Our target is a bacterial protein containing a DUF2218 domain. The site is formed mainly by two helices and their neighbouring loops, where arginines and histidines lie among hydrophobic side chains.

The target sequence is: MTPRTSLARVATASPARYLGQLCKHFAHRIPAAHDAESGWIEFPFGRCDLAADGEVLAMSVAAANDEDLARMEDVIARHLVRFAFREPPEIVWQRGEG

We start from this antibody Fv: VH: QVQLQESGPGLVKPSETLSLTCTVSGGSISSSNYYWGWIRQPPGKGLEWIGSIIYRGYTIYNPSLKSRVTISVDTSKNQFSLKMNSMTAADTAVYYCARQEEKYDESDGFFFIDPIDYWGQGTLVTVSS VL: QSALTQPPSVSGAPGQRVAISCTGSSANTGGDFRAHWYQQLPRTAPKLLIYGNINRPSGVPDRFSGSQSGTSASLVITGLQPEDEADYFCQSLEFLTIRSVFGTGTKVTVL

H: and L: mark heavy- and light-chain residues, and unprefixed residues are the target's. Numbering runs sequentially along each chain, not by an antibody scheme. The structures and the direction of every binding change are computed, and no measurement confirms them. Each candidate is compared with its parent, the best design so far.

We begin with H:D108M/L:G31L, and computed binding goes down. In CDR-H3, H:108 only grazes His28 as either residue, while L:31 in CDR-L1 makes no lasting contact before or after. The contacts don't explain the loss.

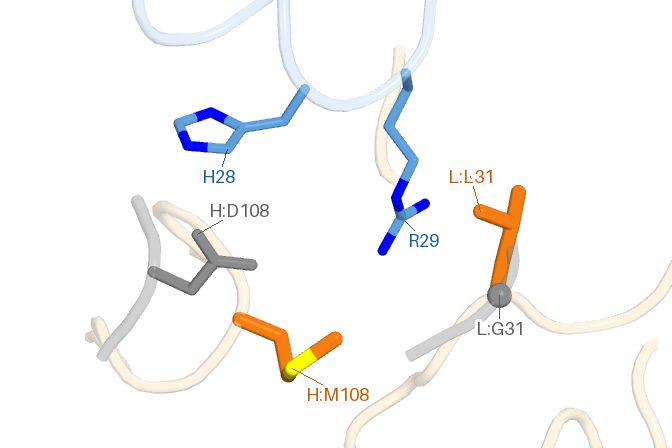
H:D108M/L:G31L is shown with His28 and Arg29, with old side chains gray, new ones orange and target residues blue. Throughout, dashed lines are the polar contacts of just the one model drawn; only those that persist from model to model count as bonds in the text.

Next, H:E102N/H:F111Y is predicted to bind more tightly and becomes the parent. In CDR-H3, H:Glu102 forms a salt bridge with Arg82, whereas the asparagine hydrogen-bonds to it and lies against Phe85. H:Tyr111 keeps the phenylalanine's contact with Arg29 and adds a hydrogen bond. Nearby, H:Tyr104 gains a hydrogen bond to His25. The edits arrive together, so neither can claim the credit.

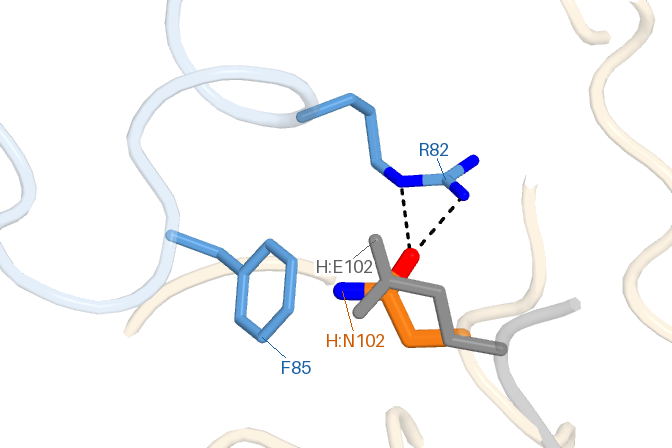
H:E102N is shown with Arg82 and Phe85.

H:N102R is disfavored by the calculation. Arginine still reaches Phe85, but it replaces the hydrogen bond to Arg82 with a positive charge right beside that residue. Repulsion is a plausible cause.

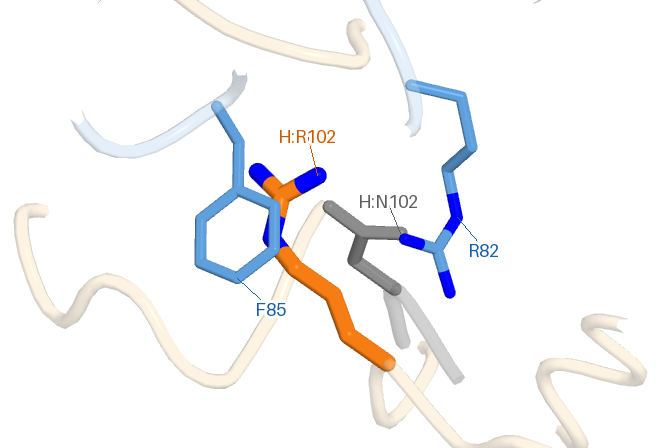
H:N102R appears beside Arg82 and Phe85.

H:F112Y/L:T97S is predicted to destabilize the complex greatly. H:Phe112 in CDR-H3 nestles among His25, His79, Arg82 and Phe83; tyrosine keeps those neighbours and hydrogen-bonds to the His79 backbone. In CDR-L3, serine preserves the threonine's backbone bond to Arg78. However, H:Asn102 and H:Tyr104 lose their hydrogen bonds, suggesting a disturbed loop. This pair alone cannot tell us which edit is responsible.

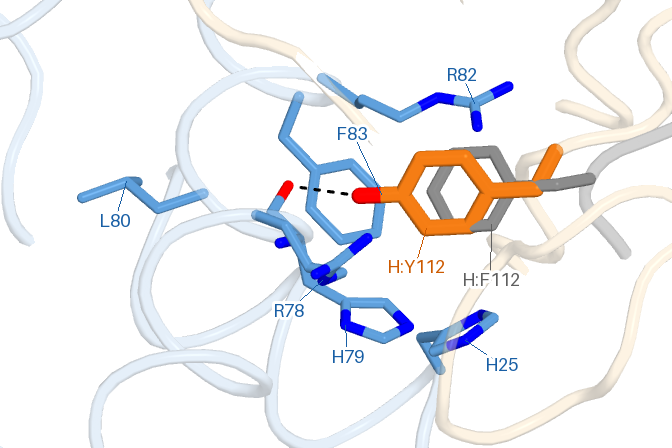
H:F112Y is shown among His25, His79, Arg82 and Phe83.

With H:F110G, computed binding goes up, and we carry the edit forward. The CDR-H3 phenylalanine rests on His28 while its backbone bonds to His25. Glycine's backbone bonds to His28 instead, as do those of H:Asp108 and H:Gly109, and H:Tyr111 settles against the same histidine. Glycine's flexibility probably lets the main chain fit around His28.

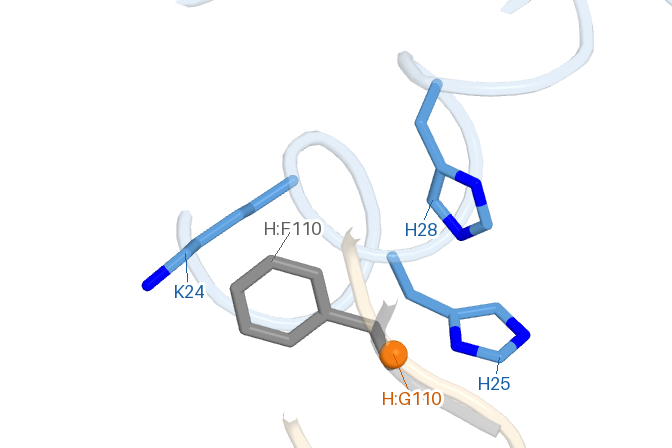
H:F110G is shown with Lys24, His25 and His28.

L:I98L, in CDR-L3, is predicted to be advantageous and also joins the parent. Both isomers touch Arg78 and His79, but leucine branches farther from the backbone and may fit them better. Meanwhile, H:Tyr58 in CDR-H2 trades its packing and hydrogen bond at Arg78 for equivalent contacts at Ile91.

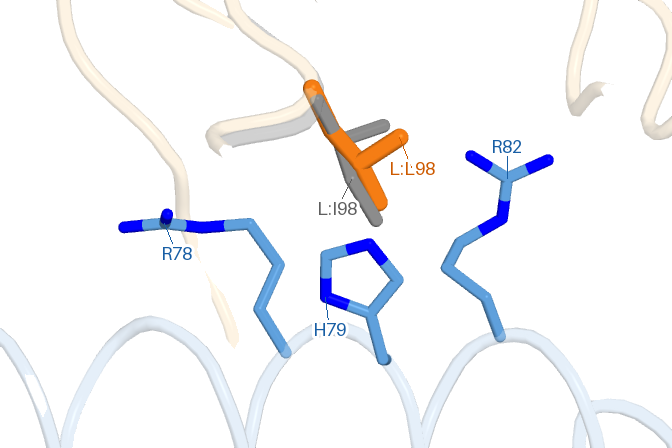
L:I98L appears with Arg78, His79 and Arg82.

The H:G110S candidate is predicted to bind more weakly. Serine touches and hydrogen-bonds to His28, but its backbone bond switches to His25, as with phenylalanine. H:Tyr58 leaves Ile91, and framework residue H:Lys66 loses a salt bridge with Asp74. Even a small side chain may upset the loop shape that glycine allows.

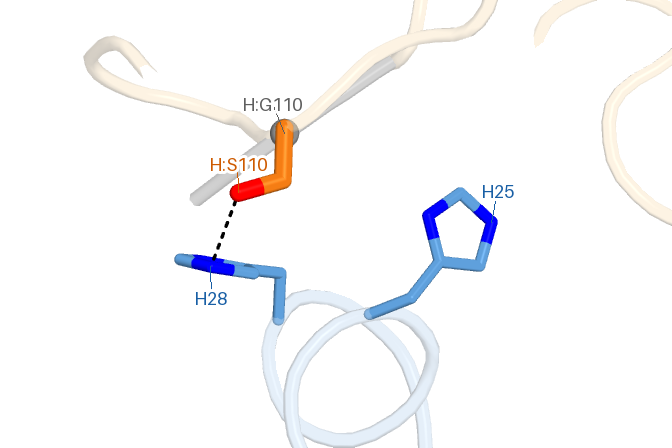
H:G110S is shown with His25 and His28.

H:N102F sends computed binding sharply down. The ring retains contact with Phe85 but cannot make the amide's hydrogen bond to Arg82, and H:Ile60 comes away from Arg78. A bulky nonpolar group seems ill suited to this spot.

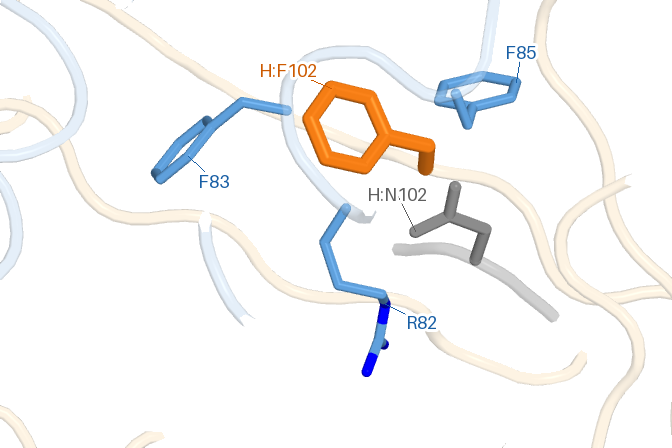
H:N102F is shown with Arg82, Phe83 and Phe85.

The combination H:N102F/L:T97S is strongly disfavored by the calculation. Here the ring lies against Arg82, giving up both the hydrogen bond and Phe85, while L:Ser97 keeps the backbone bond to Arg78. Since H:N102F alone causes a large predicted loss, we needn't blame the serine.

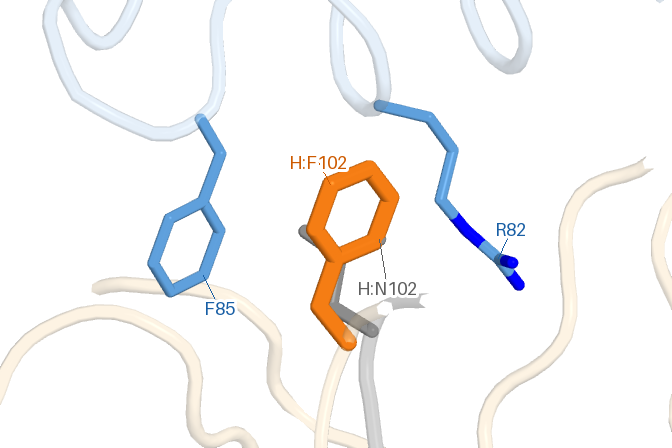
H:N102F appears with Arg82 and Phe85.

L:L98V is predicted to destabilize the complex. Leucine touches both Arg78 and His79, while valine, one carbon smaller, keeps only Arg78. The H:Tyr58 contacts with Ile91 and the H:Lys66 salt bridge go too. Valine is probably too short to fill this space.

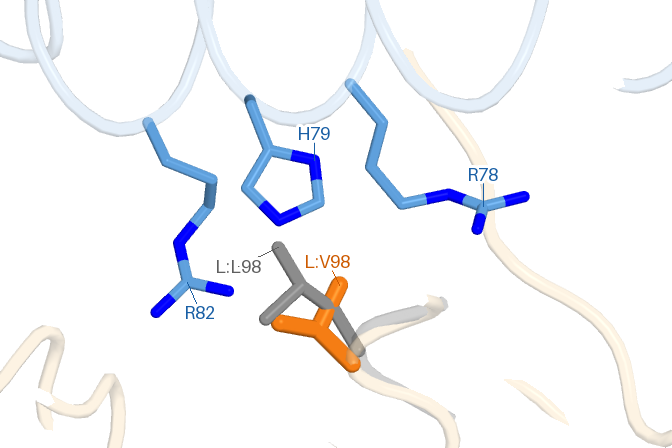
L:L98V is shown with Arg78, His79 and Arg82.

L:F95W leaves computed binding about level, so the parent stays. In CDR-L3, the phenylalanine spans His25, Phe26, His28 and Arg29; tryptophan holds only Phe26 and Arg29, which may be enough. The H:Tyr58 contacts with Ile91 and the H:Lys66 salt bridge again disappear, so neither looks essential.

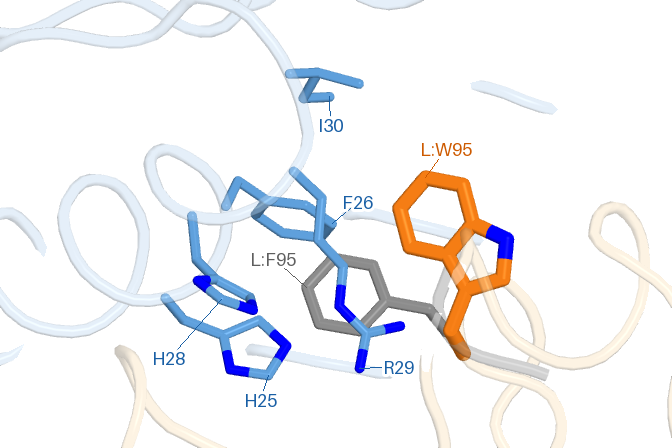
L:F95W appears among His25, Phe26, His28, Arg29 and Ile30.

H:N102F/L:F95W is predicted to be very damaging. H:Phe102 lies against Arg82, Phe83 and Phe85, while L:Trp95 touches Phe26, Arg29 and Ile30 and bonds to His79 through its backbone. Yet the asparagine's hydrogen bond to Arg82 is gone. The single edits point to H:N102F as the likely cause, and the added packing apparently cannot compensate.

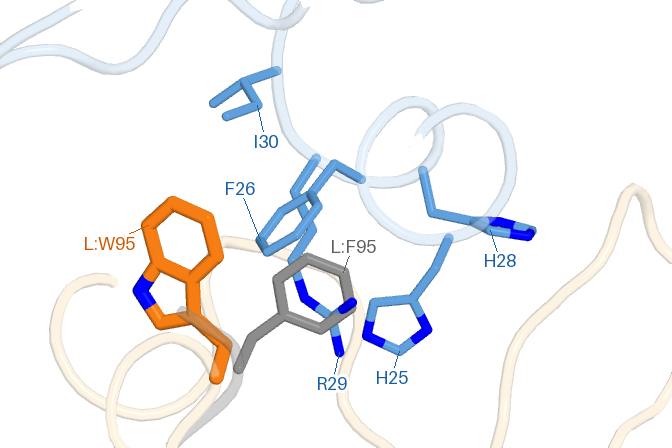
L:F95W is shown with His25, Phe26, His28, Arg29 and Ile30.

In CDR-H2, H:I60Y is predicted to be tolerated, with no clear gain, and is not carried forward. Tyrosine leans on Arg78 just as isoleucine does, while neighbouring contacts shuffle, with H:Arg56 replacing H:Tyr55 against Pro88. Either an aliphatic or an aromatic surface seems to serve here.

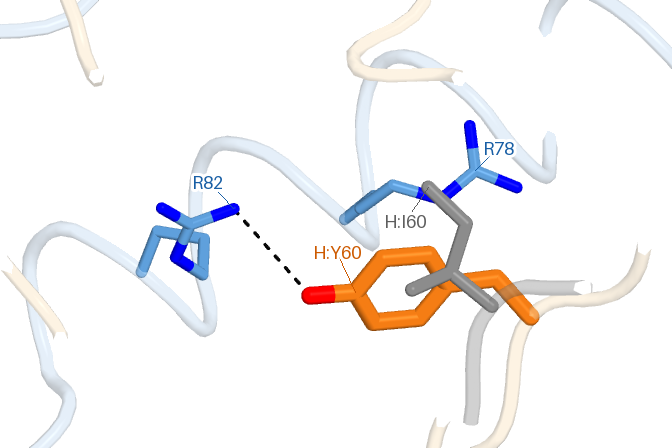
H:I60Y appears beside Arg78 and Arg82.

With H:Y35D, in CDR-H1, computed binding hardly moves, and we keep the parent. The tyrosine rests against Arg82, whereas aspartate forms a salt bridge with Arg78. H:Asn102 now touches Arg82 without hydrogen-bonding to it. The new charge pair may just offset what is lost around Arg82.

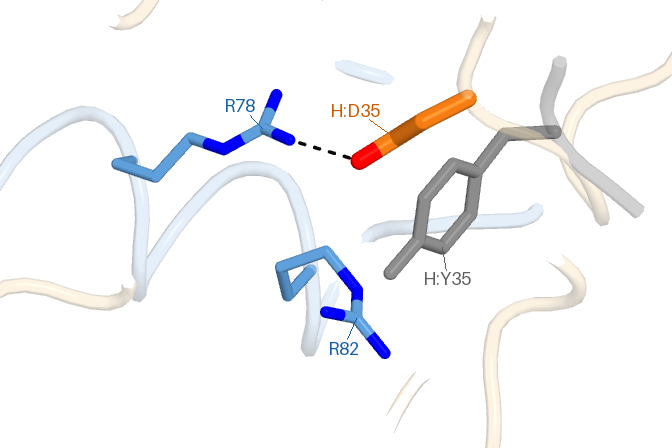
H:Y35D is shown with Arg78 and Arg82.

H:Y35F is neither favored nor disfavored by the calculation, so tyrosine remains. Both rings lie against Arg82, and the parent's hydroxyl makes no hydrogen bond to the target, which may be why removing it matters little.

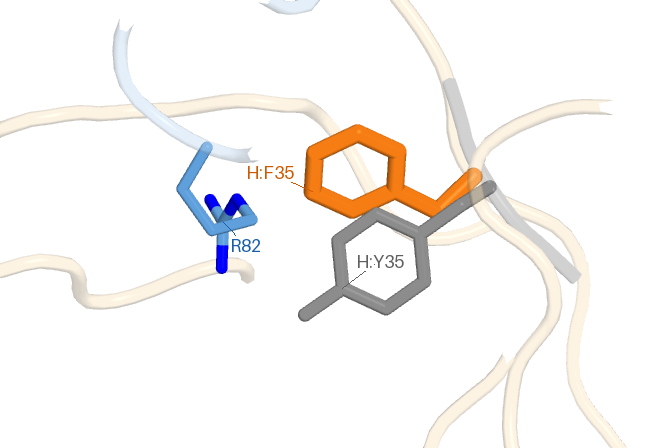
H:Y35F appears beside Arg82.

H:F112Y on its own is predicted to bind far more weakly. Tyrosine keeps His25, His79 and Arg82 but loses Phe83, and H:Gly109 loses its backbone bond to His28. Both candidates with this tyrosine fare badly, whether or not it reaches Phe83. We can infer that the pocket accommodates an added hydroxyl poorly, and that this edit could account for the earlier pair's loss.

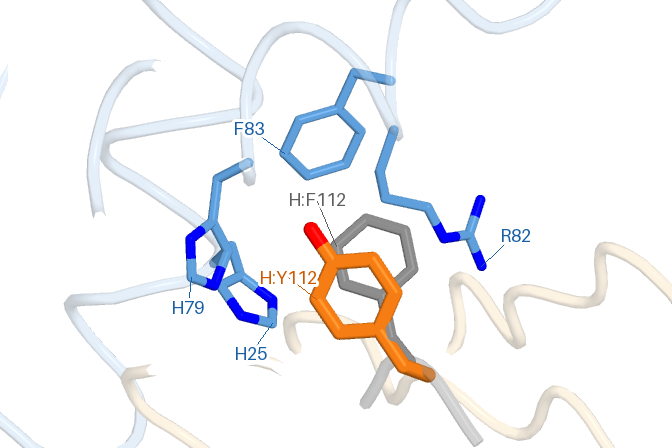
H:F112Y is shown with His25, His79, Arg82 and Phe83.

For H:N102L, computed binding goes down steeply. Leucine touches Arg82 and Phe85, but it has no polar group to replace the asparagine's hydrogen bond. As with phenylalanine, nonpolar contact seems a poor substitute for a polar partner beside this arginine.

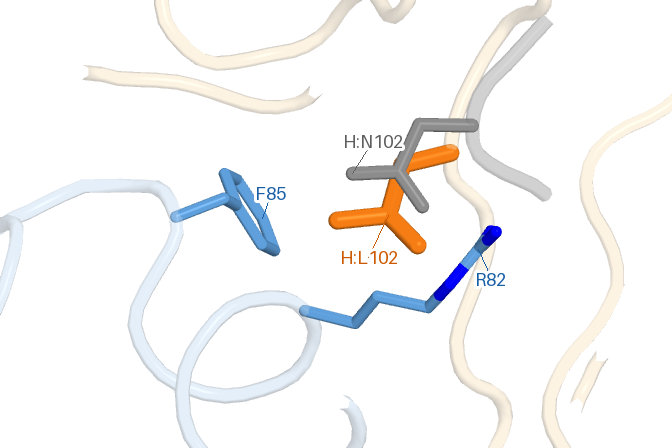
H:N102L appears with Arg82 and Phe85.

H:Y35L/L:F95D is predicted to destabilize the complex severely. Leucine preserves the tyrosine's contact with Arg82. Aspartate gains a salt bridge with Arg29 but gives up the ring's contacts with His25, Phe26 and His28, and H:Gly109 and H:Gly110 lose their backbone bonds to His28. Losing the ring at L:95 is the likelier cause, since H:35 accepts other changes, though neither edit is tested alone.

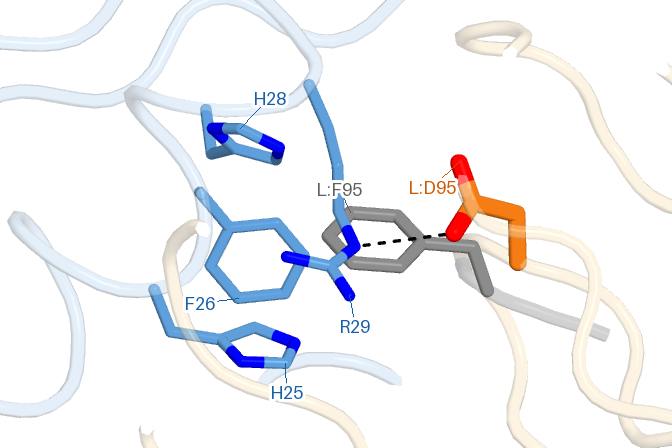
L:F95D is shown among His25, Phe26, His28 and Arg29.

Our best design therefore carries H:E102N/H:F110G/H:F111Y/L:I98L. It is predicted to bind far more tightly than the starting antibody, and its interface is modelled with confidence.

Its sequence is: VH: QVQLQESGPGLVKPSETLSLTCTVSGGSISSSNYYWGWIRQPPGKGLEWIGSIIYRGYTIYNPSLKSRVTISVDTSKNQFSLKMNSMTAADTAVYYCARQENKYDESDGGYFIDPIDYWGQGTLVTVSS VL: QSALTQPPSVSGAPGQRVAISCTGSSANTGGDFRAHWYQQLPRTAPKLLIYGNINRPSGVPDRFSGSQSGTSASLVITGLQPEDEADYFCQSLEFLTLRSVFGTGTKVTVL

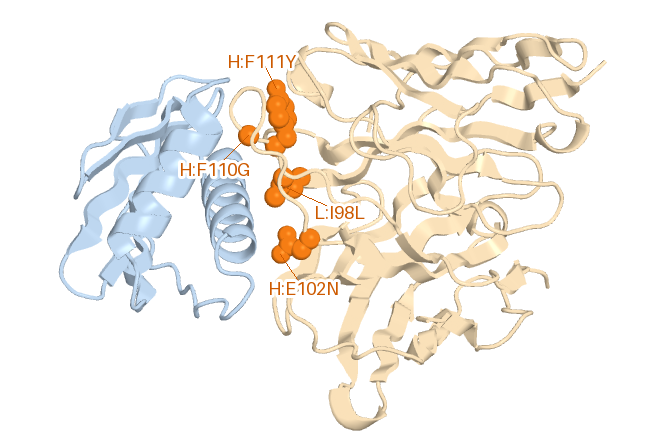
The whole final complex is shown with the target pale blue, the binder pale orange and the side chains that differ from the start as orange spheres.

So what does this target want from a binder? The predictions favor two aromatic anchors: phenylalanine at H:112, among His25, His79, Arg82 and Phe83, and phenylalanine or tryptophan at L:95, against Phe26 and Arg29. Beside Arg82, which also pairs with H:Asp114, they favor a small polar asparagine at H:102, introduced together with tyrosine at H:111. They prefer glycine at H:110, where the backbone meets His28, and leucine at L:98, across Arg78 and His79. H:35 and H:60 are more forgiving, though no replacement tried there brings a predicted gain.

The calculations steer us away from a hydroxyl on the H:112 ring, positive or nonpolar residues at H:102, a side chain at H:110, beta-branched residues at L:98, and probably an acid at L:95. Here, an extra hydrogen bond or salt bridge is no promise of better computed binding, because the fit of the surrounding loops appears to matter as well.